# Side-chain swaps in a minibinder against the primosomal protein N' 3' DNA-binding domain

The target is the primosomal protein N' 3' DNA-binding domain-containing protein from Candidatus Margulisiibacteriota.

Target sequence: MKFVEVLINKSKIYTYQVPAHLEKDILVGSEIEVPLRSKQTIGYVLNFVPTPEFPTKDISQIKRAARVFDEALVKLAEWMAQYYRCYLSTALKAILPKEK

Starting minibinder: GVDLSKLSPEARKKVEEALRIQREVLEKNGVKYKNIDARPEKGEPDVVELTFEFINKDGETIKVRIVNPDPKNMLKVLKRYVEIVKEDQ

The two are predicted to dock like this:
């Protein structure tokens, strides 16, 4: 069983379970669709985590075949968050591309 | 390419400095890249936004955005990124 931390709205990070049929395709940096409250929301996979001690919802689908970023860019954001003493989401917002 | 001809002289100077720093770090470390956009941040003329892409170790196109209020910060961020990319080799 695989679990991922997901960045939603470039500000919040939540944990979701990866359904078995998506496990081969999911990557750090995948653009995915996840349930949040009563809506389906776009998110980005940041990392894989151990099984949480709380119940989780499942990822609904992978939105694109190609991932938006890779592990190296996440590591840079983590370094920036520590170096500048800011939230990881703030660092990611600073280095992830904007929609044109 | 990035078209600088429509920038004010002051904005162009700041963008050119950011591009020079990028070239010094990325090219000299063997990172091949292509600039997508370079301009002052909207509403913050002293802040340069640089968007570029490169091909990672897996053959994937990765787009990176860097907002640079200070050339020394840009240098630190780019140097750290190169270190991370090289550690994955």
């Amino acid at each position: 069983m695989k679990f991922v931390e997901v960045l939603i709205n470039k500000s919040k990070i939540y944990t979701y379970q990866v359904p078995a049929h998506l496990e081969k395709d999911i990557l750090v940096g995948s653009e995915i669709e996840v349930p949040l409250r009563s809506k389906q929301t776009i998110g980005y996979v940041l990392n894989f985590v151990p099984t949480p001690e709380f119940p989780t919802k499942d990822i609904s689908q992978i939105k694109r075949a190609a991932r938006v970023f890779d592990e190296a860019l996440v590591k840079l954001a983590e370094w920036m968050a520590q170096y500048y003493r800011c939230y990881l989401s703030t660092a990611l917002k600073a280095i992830l591309p904007k929609e044109k | 390419g990035v078209d600088l001809s429509k920038l004010s002289p002051e904005a162009r100077k700041k963008v050119e400095e950011a591009l020079r720093i990028q070239r010094e770090v990325l090219e000299k470390n063997g990172v091949k890249y292509k600039n997508i956009d370079a301009r002052p941040e909207k509403g913050e003329p002293d802040v340069v936004e640089l968007t570029f892409e490169f091909i990672n170790k897996d053959g994937e196109t990765i787009k990176v955005r860097i907002v640079n209020p200070d050339p020394k910060n840009m240098l630190k961020v780019l140097k750290r990124y190169v270190e991370i990319v090289k550690e994955d080799q």

All structures and binding effects here are computed rather than measured, so any of them may be mistaken.

## Trial 1: E49W

Swapping E49 for tryptophan on the binder's second strand makes no real predicted difference against the starting design. The glutamate only grazes target K98, and the tryptophan finds no lasting partner.

Elsewhere, binder K76 gains contact with target W79, while binder E41 loses its salt bridge to target K98. Binder E60 and R65 also stop resting against target R67 and L96, respectively. A large ring seems to offer little at this fringe position, and the starting design remains the current lead.

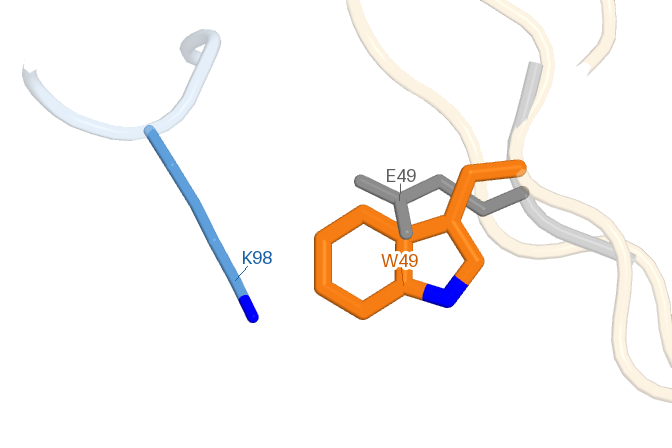
E49W near target K98, with the old side chain in gray, the new one in orange and the target in blue. These views use one predicted model apiece and draw its polar contacts as dashes; a bond that most other predictions lack is treated as absent in the text.

## Trial 2: Y81Q

Y81Q, in the binder's second helix, brings a large predicted loss. The tyrosine lies against target A72, L73 and L76, a nonpolar stretch of helix, and with glutamine the binder has no reliable placement. A smaller, polar amide is probably a poor cover for a surface that suits a broad ring. Y81 stays.

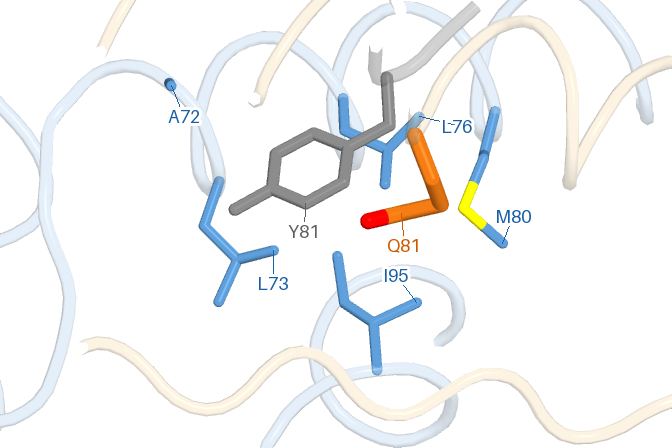
Y81Q laid onto the earlier design's pose, with target A72, L73, L76, M80 and I95.

## Trial 3: R80Q

Glutamine in place of R80, one residue back along that helix, gives a large predicted loss. The arginine rests on target L76 and W79, and the variant cannot be positioned with confidence. Arginine can lay both its carbon chain and its flat tip against such neighbors, and glutamine may not reproduce that fit. The swap is dropped.

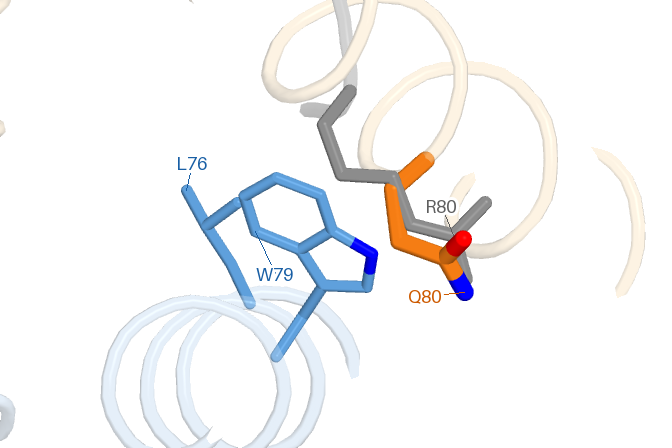
R80Q beside target L76 and W79.

## Trial 4: N56V

The predicted loss from N56V, on the binder's second strand, is large. The asparagine hydrogen-bonds to D70 in a target loop, while the valine variant has no dependable bound structure. Valine's side chain cannot donate a hydrogen bond, so the likely cost is a carboxylate left facing methyl groups. N56 is kept.

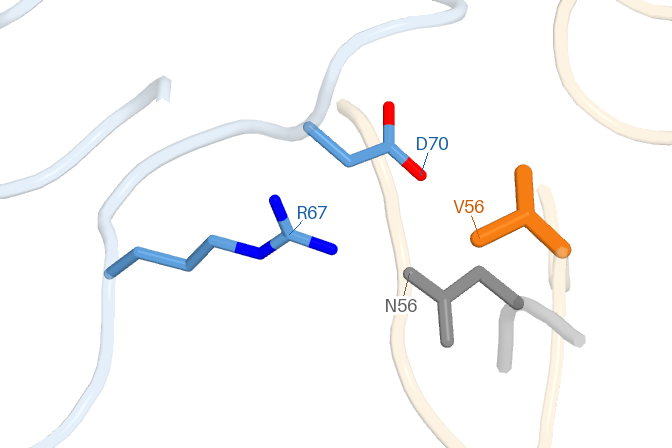
N56V laid onto the earlier design's pose, with target R67 and D70.

## Trial 5: R80F

With phenylalanine at binder position 80, the result is a large predicted loss. An aromatic ring might seem a natural replacement for the arginine against target L76 and W79, yet no trustworthy complex emerges. Since both a polar amide and a nonpolar ring fare badly in this design, the particular fit may count for more than hydrophobicity. The current lead keeps R80.

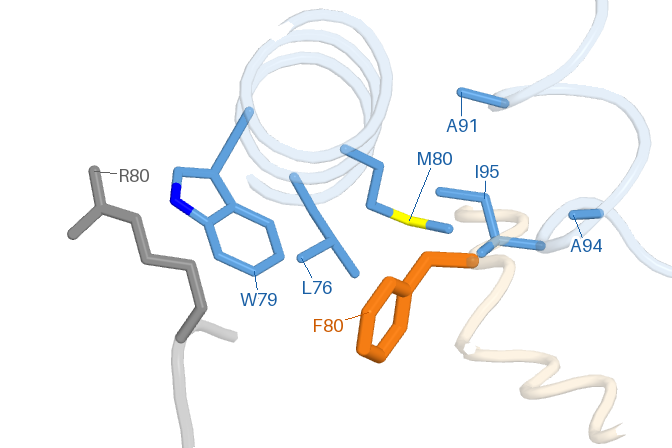
R80F laid onto the earlier design's pose, with target L76, W79, M80, A91, A94 and I95.

## Trial 6: N56I

N56I on the binder's second strand comes out as a large predicted loss. As with valine, the binding arrangement becomes uncertain. Isoleucine is bigger and also well suited to strands, but it is equally unable to replace the hydrogen bond to target D70. Together the swaps suggest that this spot needs a polar partner, although both also introduce branching near the backbone. The asparagine stays.

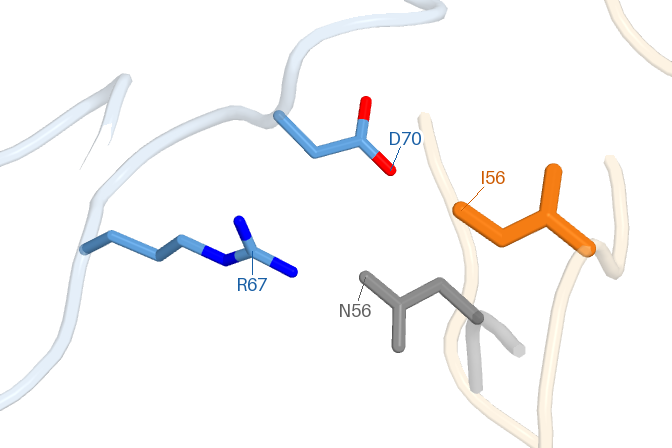
N56I beside target R67 and D70.

## Trial 7: N73E

Changing N73 to glutamate in the binder's second helix yields a predicted gain. The asparagine touches target Y84 and hydrogen-bonds to it, whereas the glutamate forms hydrogen bonds with both Y83 and Y84. Its longer reach and charged carboxylate plausibly make it a better acceptor for tyrosine hydroxyls.

The gain comes even though binder R65 loses its hydrogen bond to the backbone of target K93. The N73E design becomes the current lead.

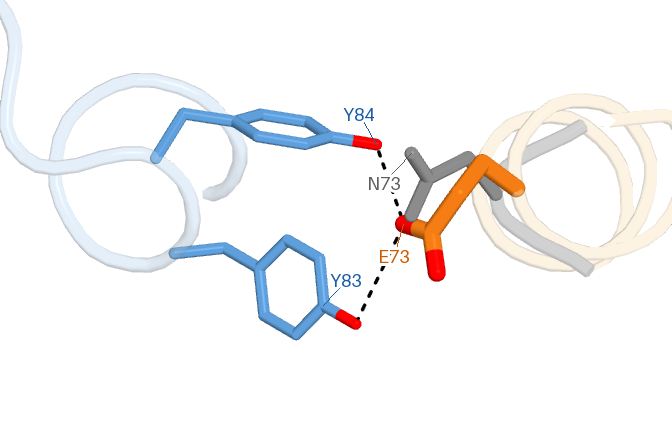
N73E with target Y83 and Y84.

## Trial 8: E73P

Proline at binder position 73 produces a predicted loss against the current lead. The glutamate's hydrogen bonds to target Y83 and Y84 disappear, leaving a ring that just brushes Y84. Binder K76 picks up contact with target W79, and binder R65 loses its bond to the backbone of target A94.

This supports the idea that the tyrosines favor a polar partner, though proline may also disturb the helix. E73 is retained.

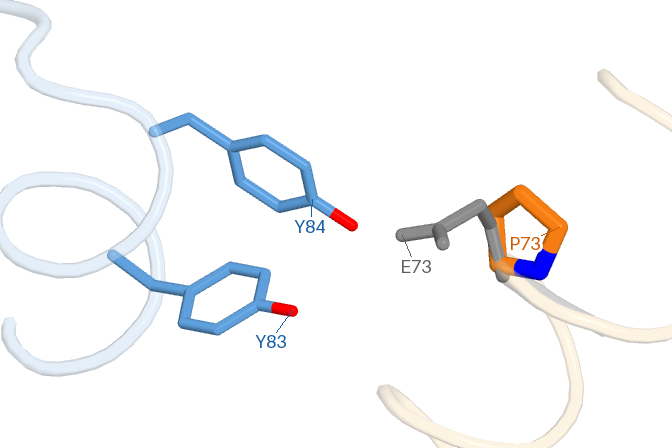
E73P with target Y83 and Y84.

## Trial 9: K76L

K76L, in the binder's second helix, leaves predicted binding essentially unchanged. The lysine hydrogen-bonds to target Y83, while the leucine nestles against the rings of target W79 and Y83. Nonpolar contact appears to make up for the lost bond, so this aromatic surface accepts either kind of partner. With no advantage to the swap, the current lead keeps lysine.

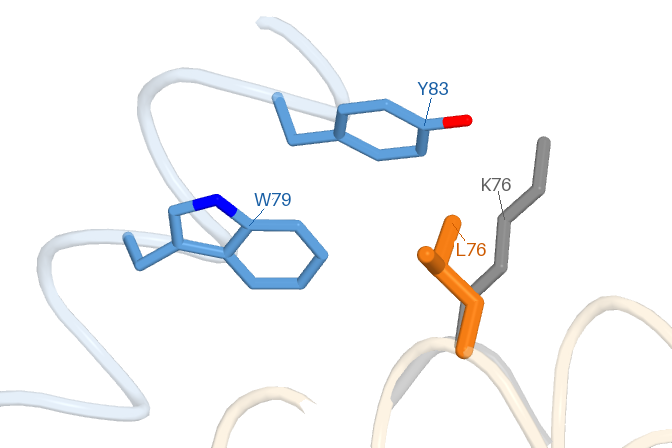
K76L with target W79 and Y83.

## Trial 10: V64A

Trimming V64 to alanine on the binder's third strand gives neither a predicted gain nor a loss. The valine sits against target L73, and the alanine makes only glancing contact with target I95 and P97.

Its neighbors adjust. Binder I62 now reaches target L73, and binder R65 bonds to the backbone of target K93 and L96 while giving up its bond to A94 and its packing against I95. These shifts may compensate, or the valine may contribute little to begin with. The swap is not carried forward.

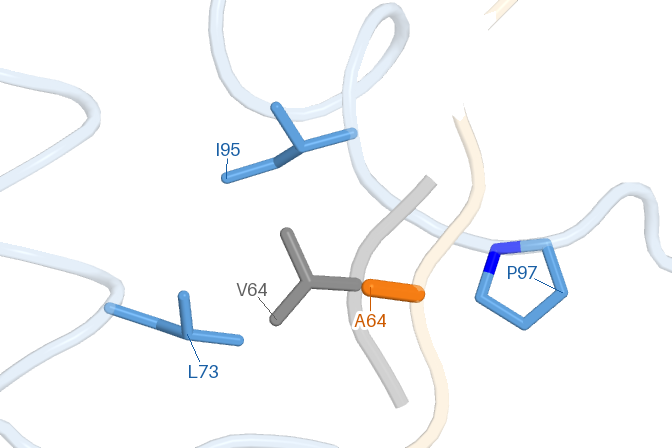
V64A with target L73, I95 and P97.

## Trial 11: I84P

A large predicted loss follows the I84P swap in the binder's second helix. The isoleucine covers target A72, K75 and L76, and the proline variant settles into no convincing position. Proline removes much of that nonpolar reach and lacks the backbone NH that a helix relies on. Either effect could be responsible, and this trial cannot separate them. I84 remains.

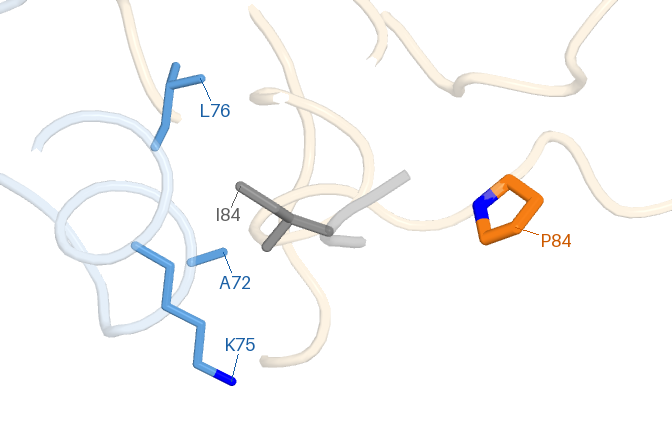
I84P laid onto the earlier design's pose, with target A72, K75 and L76.

## Trial 12: V64L

Leucine at position 64 of the binder's third strand delivers a predicted gain. Valine meets only target L73, but leucine extends to target L76 and I95 as well.

Read alongside the neutral alanine swap, this suggests a hydrophobic hollow that valine is too short to exploit. Shrinking the side chain then costs little, while lengthening it fills useful space. The current lead now carries both N73E and V64L.

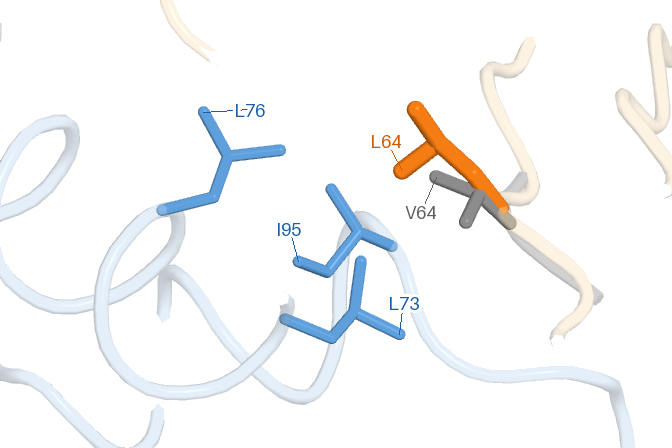
V64L with target L73, L76 and I95.

## Trial 13: R80H

R80H in the binder's second helix is about neutral for predicted binding. Histidine lies against target L76 and W79, just as arginine does, so the full length of arginine is not essential here.

Both have flat, nitrogen-containing groups that may suit the tryptophan, but the contacts do not explain why glutamine and phenylalanine do so much worse. Those swaps were also made before N73E and V64L, and the current lead may simply be more forgiving. R80 stays.

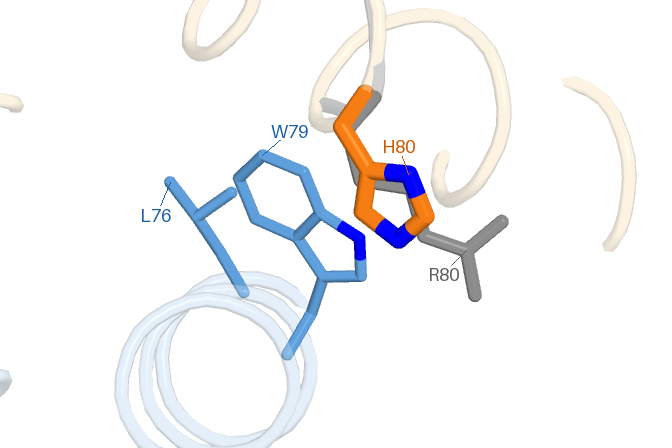
R80H with target L76 and W79.

## Trial 14: K76L

Repeated in the binder that now carries V64L, K76L shows no appreciable predicted change. The lysine here both touches target Y83 and hydrogen-bonds to it. Leucine gives up the bond and leans on target W79 and Y83, while binder R65 loses its packing against target I95. The trade between polar and nonpolar contact again looks even, and the lysine is kept.

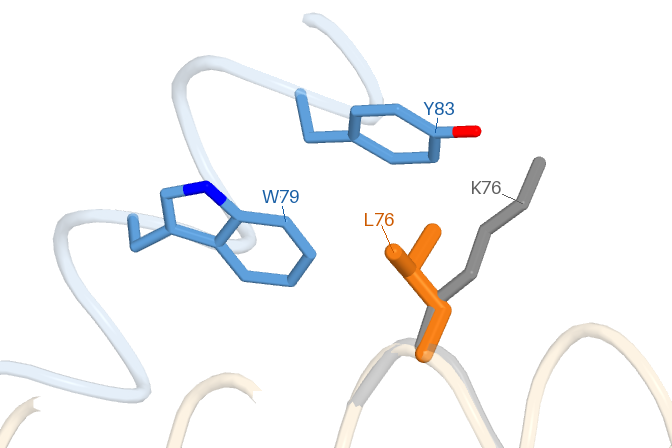
K76L with target W79 and Y83.

## Trial 15: D88L

Predicted binding holds roughly level with D88L, at the end of the binder's second helix. The aspartate forms a salt bridge with target K75, whereas leucine lies along target E71, A72 and K75. Salt bridges at an exposed edge are often worth little because water competes for the charges, which may be why modest packing can stand in for this one. The current lead keeps D88.

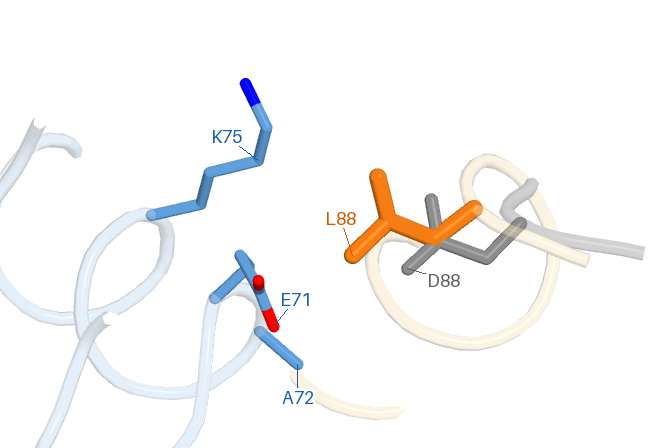
D88L with target E71, A72 and K75.

## Trial 16: E16L

Replacing E16 with leucine in the binder's first helix has no notable predicted effect. Neither side chain makes a persistent contact with the target. Added hydrophobicity presumably has nothing on the target to work with from this position, and the swap is left out.

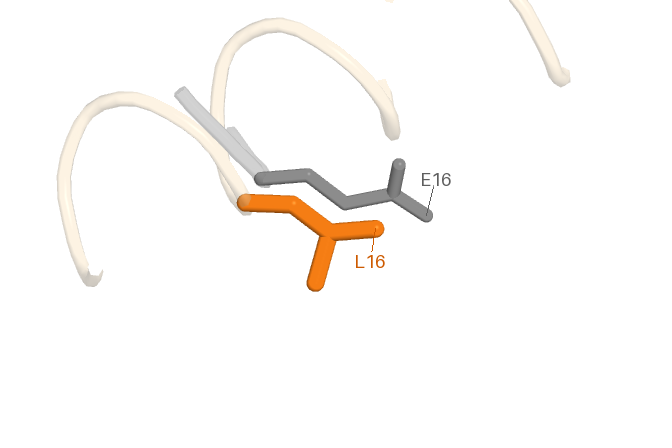
E16L, with no target residue close enough to be drawn.

## Trial 17: V77E

V77E, in the binder's second helix, results in a large predicted loss. The valine sits against target L76, and with glutamate there is no credible docked arrangement. The likely problem is a charge pushed into a nonpolar part of the interface, where it must shed water without a compensating partner. V77 is retained.

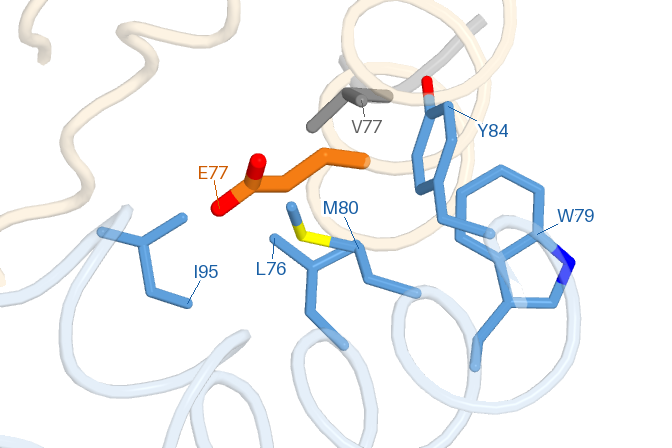
V77E laid onto the earlier design's pose, with target L76, W79, M80, Y84 and I95.

## What the predictions favor against this target

The best design overall is the starting minibinder plus N73E and V64L. It is a predicted gain over the start, and its interface is modelled with confidence.

Final sequence: GVDLSKLSPEARKKVEEALRIQREVLEKNGVKYKNIDARPEKGEPDVVELTFEFINKDGETIKLRIVNPDPKEMLKVLKRYVEIVKEDQ

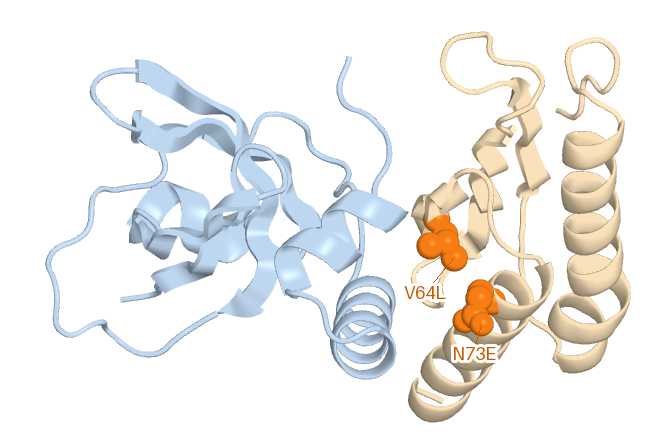
The final complex, with the target in pale blue, the binder in pale orange and the changed side chains L64 and E73 as orange spheres.

Above all, the predictions favor close nonpolar cover for the target surface around L76. Binder L64, V77, R80, Y81 and I84 all meet that residue. Position 64 does best with leucine, which also reaches target L73 and I95. Keep valine at 77, tyrosine at 81 and isoleucine at 84. Position 80, against target W79, takes arginine or, in the improved design, histidine.

Around that core, they favor well-placed polar groups: binder N56 for target D70, and binder E73 for the target tyrosines, although only its bond to Y84 persists in the final model. Binder positions 76 and 88 are more flexible, accepting leucine about as well as their original charged residues.

In the final model, binder R65 also pairs backbone to backbone with target I95, binder I62 lies against target F69, D70 and L73, and binder D58 and E60 form salt bridges with target R67. None of these is swapped, so their individual worth is untested.

The binder changes to avoid are a negative charge at 77, glutamine at 81, glutamine or phenylalanine at 80, branched nonpolar residues at 56, and proline at 73 or 84. Hydrophobic swaps away from the core, as at 16 and 49, bring no predicted benefit. Extra bulk is favored where it appears to fill unused nonpolar space on the target, as leucine does at 64.